Interviewer: How does a nanobody grip a helix where an exposed isoleucine sits among acidic side chains, beside a largely polar strand? That is the problem posed by this ribbon-helix-helix domain-containing protein from Alphaproteobacteria.

The target sequence is MEKRSITISKHKTSVSLEPEYWDIIDNISIEKGLSISGVIELIDKEKNGNNLASEIRVYALNYLIKLSKKSLV

The starting nanobody is QWQLVESGGGLVQAGGSLRLSCTASGRISDNGAEGWYRQTAGNEREWVAFINRNGNLYYADSVKGRFTISRDNAKNTVYLQMNSLKPEDTAVYYCARLARDPYTGEQPLYWGQGTPVTVSS

The predicted pose of the binder on its target:
Amino acid sequence: MEKRSITISKHKTSVSLEPEYWDIIDNISIEKGLSISGVIELIDKEKNGNNLASEIRVYALNYLIKLSKKSLV
Amino acid sequence: QWQLVESGGGLVQAGGSLRLSCTASGRISDNGAEGWYRQTAGNEREWVAFINRNGNLYYADSVKGRFTISRDNAKNTVYLQMNSLKPEDTAVYYCARLARDPYTGEQPLYWGQGTPVTVSS
């Protein structure tokens, strides 16, 4: 588990994820030109009340699914 | 305190090559993802190429096969080899890096000051 400090809407929190998930979030951060907190805030705006780590993992999974569909096409 | 310093930009004819370098001066807290963006006048910055912390390489479709990103961790430097340059590649090139801010513990995206590249026809 890797813990990072994240600021969402001026509230500081910490998020622990497996390093593999952070690798995907880093790629998204670079691709979008956003800080890590910026990416997490983007994900959090679409939340449905689940815990943040779960939302981030699902987002990372959907990102990879989208990339794999591009490769198959 | 550290900063990213780009070099290697300039004027080159179409079909030519340039090699950009980006060196972090000072202490780096960790090896995050790092890479290159470019910006033309009136447009937002677009990513060009990056290396994630595991060493995997990623390229924008517009530069695949022409540009090569590499990293020398011992020198804390990332390179962009740009071959077969086209006038469309004319832009200000910025290096960027995800790195931990020791005061906040967050991982912002840090930017260099930019190095201009002009490709003439």

Designer: It has to cover the greasy patch while giving the surrounding polar groups partners to replace water. All structures and binding outcomes here are computed, not measured. Numbering is sequential along each chain, with no antibody scheme.

Interviewer: If the T104I+L109N mutant were built, would it beat the starting design?

Designer: Probably not; it is predicted to fall short. In the starting CDR3 loop, Thr104 hydrogen-bonds through its backbone to target Lys12, and Leu109 rests against target Gly33 and Leu34. Polar asparagine may suit that patch poorly, but the mutant has no reliable pose, and either edit could be responsible.

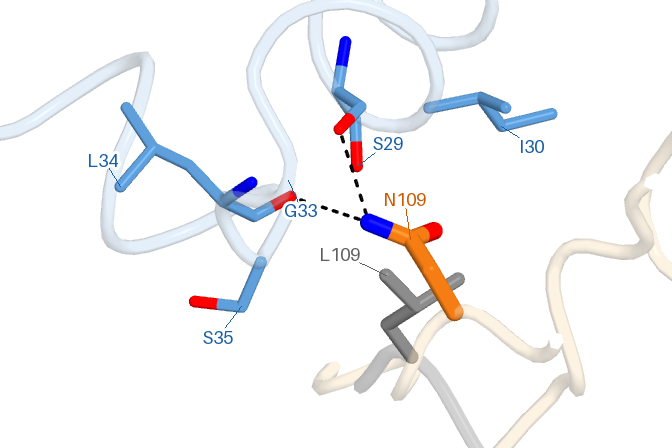
L109N is shown near target Gly33 and Leu34, with the old side chain gray, the new one orange and target residues blue. In every panel, a dashed line is a polar contact in that particular model; the text goes by what most predictions agree on, which may be fewer bonds.

Interviewer: Is F50N+R53Q a gain or a loss for binding?

Designer: A large predicted loss. In CDR2, Phe50 covers Asn27 and Ile30 of the target helix, while Arg53 forms salt bridges with target Glu2 and Asp23. The mutant cannot be placed confidently, but losing both ring and charge plausibly undermines those contacts.

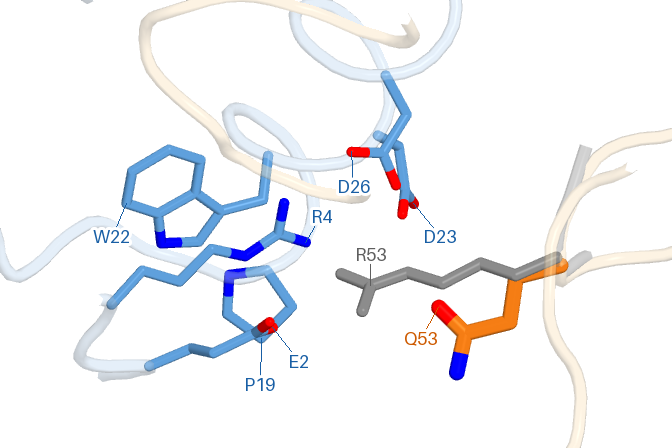
R53Q is overlaid on the earlier pose, near target Glu2, Arg4 and Asp23.

Interviewer: Does F50L+E106D+L109T weaken the interaction?

Designer: Yes, it is predicted to. All three side chains shrink, including CDR3's Glu106, which hydrogen-bonds to target Thr7 and Ser37. Aspartate keeps the charge but may not reach, though the new geometry is uncertain.

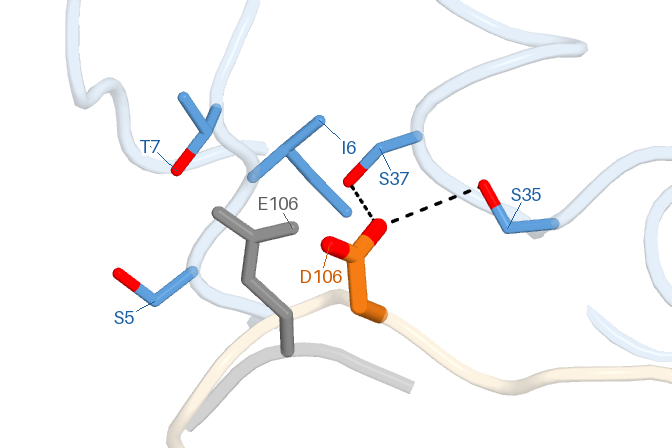
E106D is shown beside target Ser5, Thr7 and Ser37.

Interviewer: Is E106R+Q107S likely to strengthen binding?

Designer: No, predicted binding is far weaker, with no dependable pose. Arginine reverses the charge at binder position 106 and cannot accept hydrogen bonds as glutamate does. Serine is probably too short to replace Gln107, which bonds to target Arg4 and leans on target Ile36.

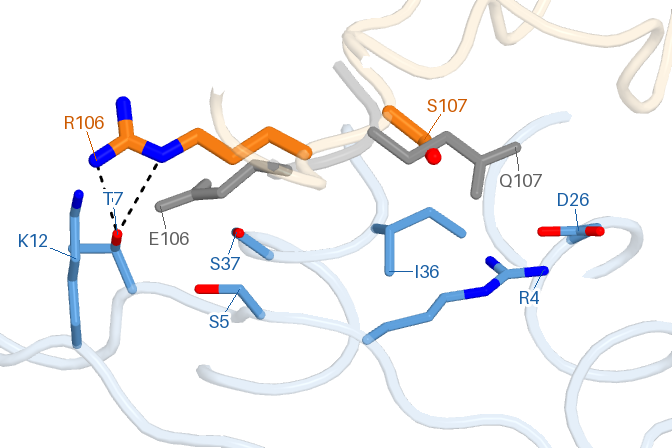
E106R+Q107S is shown with target Arg4, Thr7, Ile36 and Ser37.

Interviewer: Does G32R+Q107Y make a better or a worse binder?

Designer: A better one, as modelled, and it becomes the running best. In CDR1, Gly32 has no steady contact, whereas Arg32 forms salt bridges with target Asp23 and Asp26, despite the target's Arg4 nearby. Binder Tyr107 keeps the backbone bond to target Ile36 and trades the hydrogen bond to Arg4 for packing. Meanwhile, binder Arg53 loses its links to target Glu2 and Pro19. The new charge pairing, the broader ring or both could explain the gain.

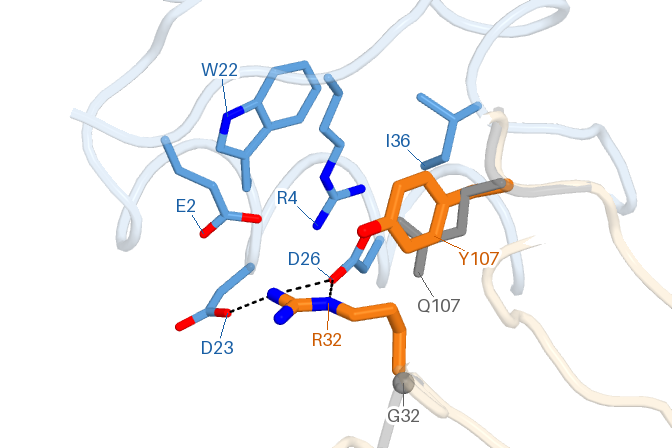
G32R+Q107Y is shown with target Arg4, Asp23, Asp26 and Ile36.

Interviewer: Would R53N+Y58P+Y107N beat that running best?

Designer: Probably not; it is expected to fall far short, and its placement is unresolved. Binder Arg53 only grazes target Asp23 beforehand, but CDR2's Tyr58 hydrogen-bonds to target Asn27. Proline cannot do that and may distort the backbone, while Asn107 gives up the ring lying against target Arg4 and Ile36.

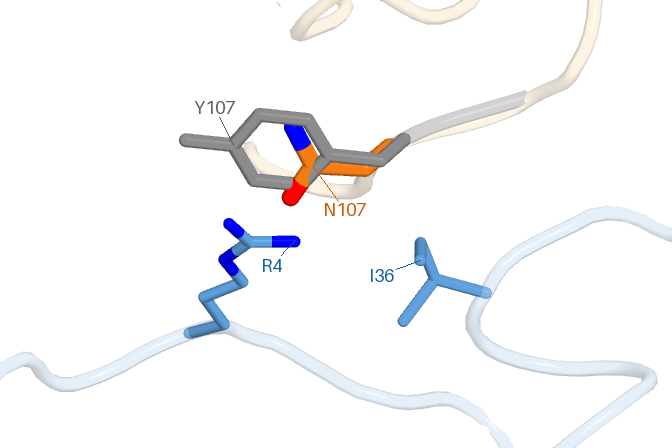
Y107N is shown beside target Arg4 and Ile36.

Interviewer: Is T104S a gain or a loss?

Designer: A predicted gain, so it is carried forward. Thr104's backbone bond to target Lys12 gives way to glancing contacts with target Ser5 and Lys12, and binder Leu109 gains packing against target Leu34. The smaller residue may let CDR3 settle differently; its own contacts don't explain the improvement.

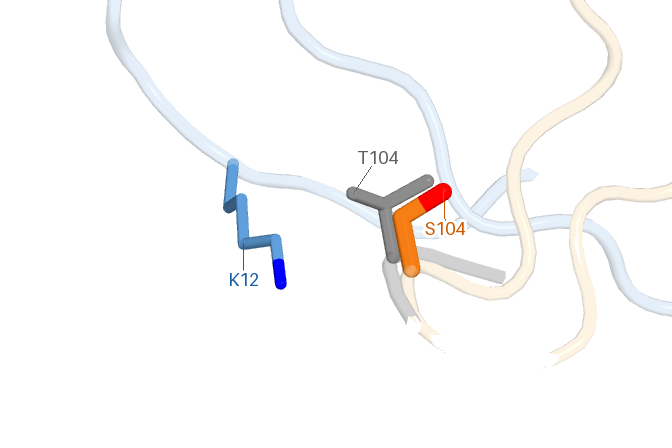
T104S is shown beside target Lys12.

Interviewer: Does N54D+S104G+P108L weaken the interaction?

Designer: Yes, severely in the prediction, leaving no trustworthy pose. CDR2's Asn54 hydrogen-bonds to target Asp23, so aspartate there would set two negative charges together. Binder Ser104 and Pro108 hardly touch the target, but adding glycine and removing proline could loosen CDR3.

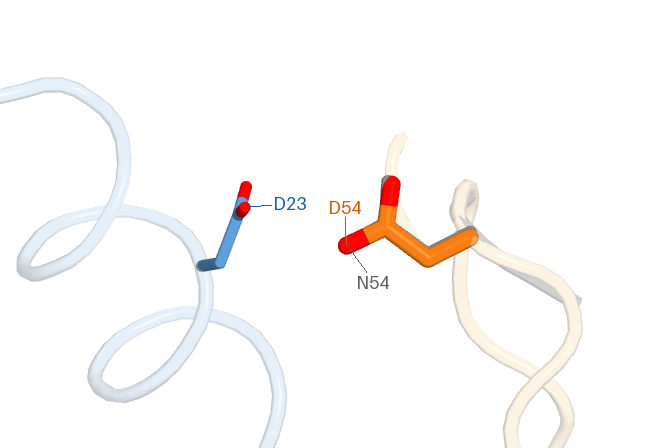
N54D is overlaid on the earlier pose beside target Asp23.

Interviewer: Is L98H+Y107E+L109S likely to strengthen binding?

Designer: No, it is predicted to weaken it greatly. These three CDR3 residues together cover target Arg4, Asp26, Gly33, Leu34 and Ile36. More polar replacements presumably sacrifice much of that packing, though where they would sit is unclear.

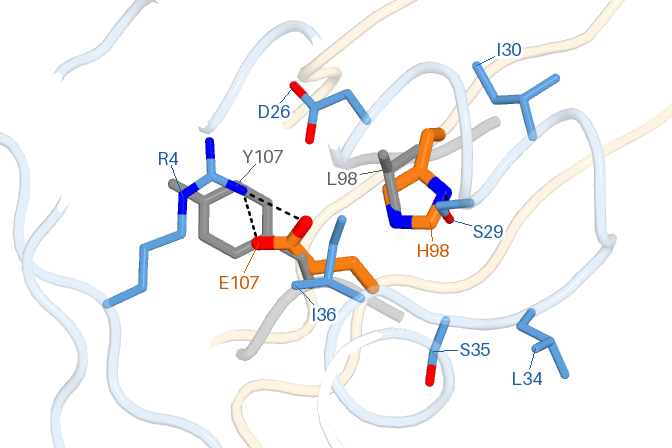
L98H+Y107E is shown with target Arg4, Asp26 and Ile36.

Interviewer: Does R32W+R53K give a better or a worse binder?

Designer: A worse one, by prediction. Trp32 finds no steady contact where Arg32 pairs with target Asp23 and Asp26. Binder Lys53 reaches both acids, where Arg53 reaches only Asp23, but it also lies near target Arg4 and apparently cannot compensate.

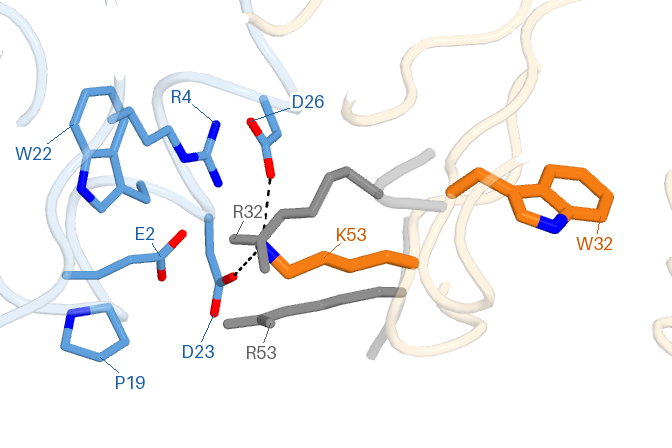
R32W+R53K is shown with target Arg4, Asp23 and Asp26.

Interviewer: If built, would A33I+N54K+P108Q outdo the running best?

Designer: Probably not; computed binding is far worse. CDR1's Ala33 touches target Ile30, and isoleucine also reaches target Asp26 and Asn27. Lys54 swaps a hydrogen bond for a salt bridge with target Asp23, while Gln108 loses a faint contact with target Ser35. These contacts don't explain the drop; crowding or altered loop shape might.

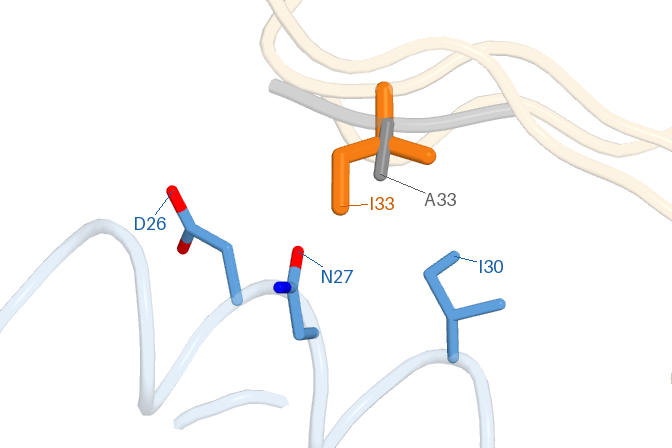
A33I is shown against target Asp26, Asn27 and Ile30.

Interviewer: Would you call G35V+F50Y+R53N a gain or a loss?

Designer: A predicted gain, and the new running best. Binder Val35 reaches target Ile30, where glycine offers no steady contact. Tyr50 keeps the ring against target Asn27 and Ile30 and adds packing and a hydrogen bond with target Glu31. Asn53 gives up the salt bridge to target Asp23, so fuller coverage of the helix may outweigh that loss.

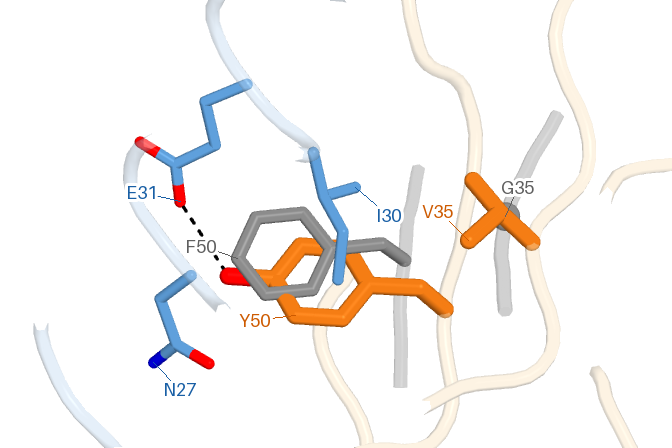
G35V+F50Y is shown with target Asn27, Ile30 and Glu31.

Interviewer: Does A33S+G105R+E106Q weaken the interaction?

Designer: Yes, the modelled interaction is much weaker, without a settled pose. Ser33 would put a hydroxyl by the target's greasy Ile30, and Arg105 adds bulk where glycine skims target Ser5. Gln106 removes a charge that may reinforce the hydrogen bonds to target Thr7 and Ser37. Any of these could contribute.

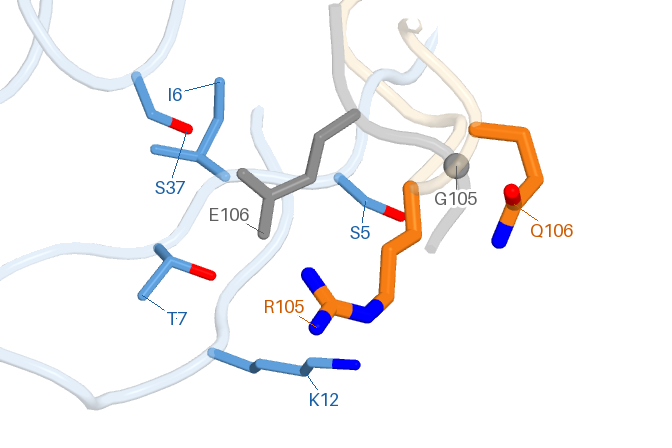
G105R+E106Q is overlaid on the earlier pose near target Ser5, Thr7 and Ser37.

Interviewer: Is N31V+Y50F+N53R likely to strengthen binding?

Designer: No, it is expected to weaken it. Phe50 loses the contacts with target Glu31, while Arg53 regains the salt bridge to target Asp23. Binder position 31 has no steady contact either way, though valine could affect CDR1's shape. The cause isn't isolated.

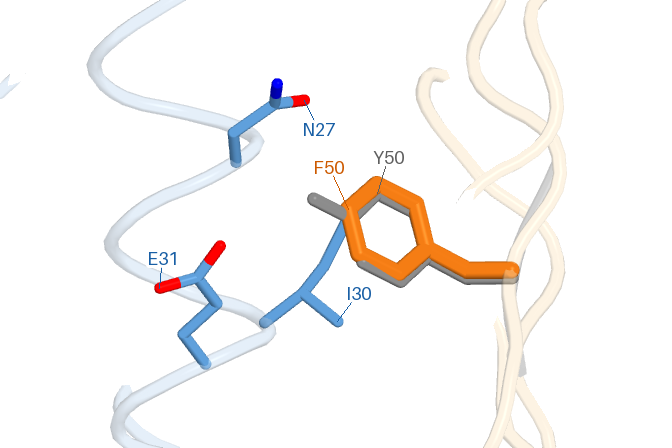
Y50F is shown with target Asn27, Ile30 and Glu31.

Interviewer: Does G105H make the binder better or worse?

Designer: Neither; predicted binding stays comparable, and Gly105 is kept. Histidine, like glycine, only brushes target Ser5, suggesting that this position has room but little to grip.

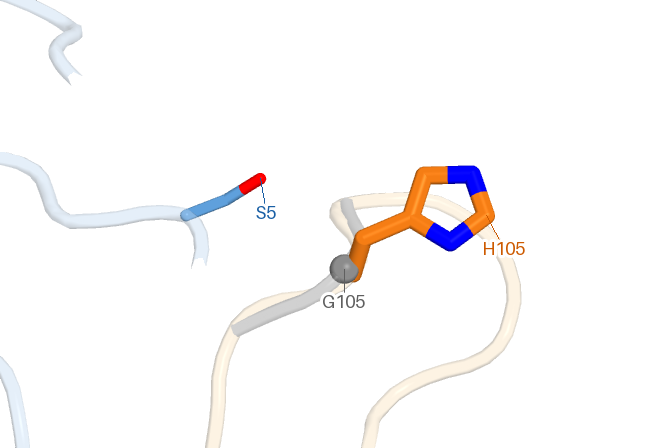
G105H is shown beside target Ser5.

Interviewer: Would R32K+Y50F beat the running best?

Designer: Probably not; they are predicted to be about even, so neither edit is kept. Lys32 still lies against target Asp26, but forms a salt bridge with target Glu2 instead of Asp23 and Asp26. Phe50 again loses the bond to target Glu31, so either that bond matters little or lysine offsets its loss.

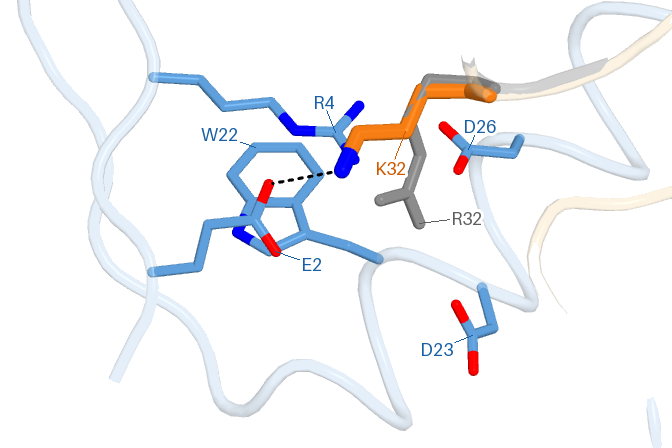
R32K is shown with target Glu2, Arg4, Asp23 and Asp26.

Interviewer: Which design ranks highest overall?

Designer: The one carrying G32R+G35V+F50Y+R53N+T104S+Q107Y. It is predicted to bind far better than the start, with a confidently modelled interface.

Its sequence is QWQLVESGGGLVQAGGSLRLSCTASGRISDNRAEVWYRQTAGNEREWVAYINNNGNLYYADSVKGRFTISRDNAKNTVYLQMNSLKPEDTAVYYCARLARDPYSGEYPLYWGQGTPVTVSS

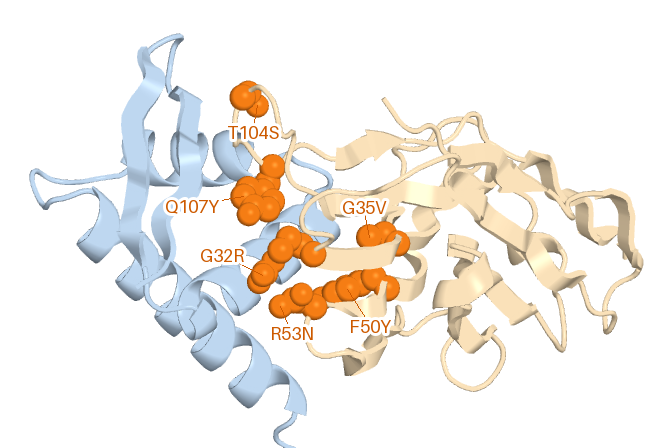
The whole final complex is shown with the target pale blue, the binder pale orange and side chains that differ from the start as orange spheres.

Interviewer: What does this target want from a binder?

Designer: The predictions favor surrounding target Ile30 with the binder's small Ala33, nonpolar Val35, framework Tyr37 and an aromatic ring at 50, with framework Trp47 against target Glu31. For the helix's polar groups, they favor a positive side chain at binder position 32 near target Asp23 and Asp26, plus neutral hydrogen-bonding partners at binder positions 54 and 58. A positive charge at 53 appears dispensable in that setting.

In CDR3, they favor serine over threonine at 104, glutamate at 106 reaching target Thr7 and Ser37, and Leu98, Tyr107 and Leu109 covering the target's stretch from Gly33 to Ile36.

They disfavor mutants that make those packing residues polar, shorten or change the charge of Glu106, enlarge Ala33 or put a charge at 54. Those edits all come bundled with others, so each warning remains an inference.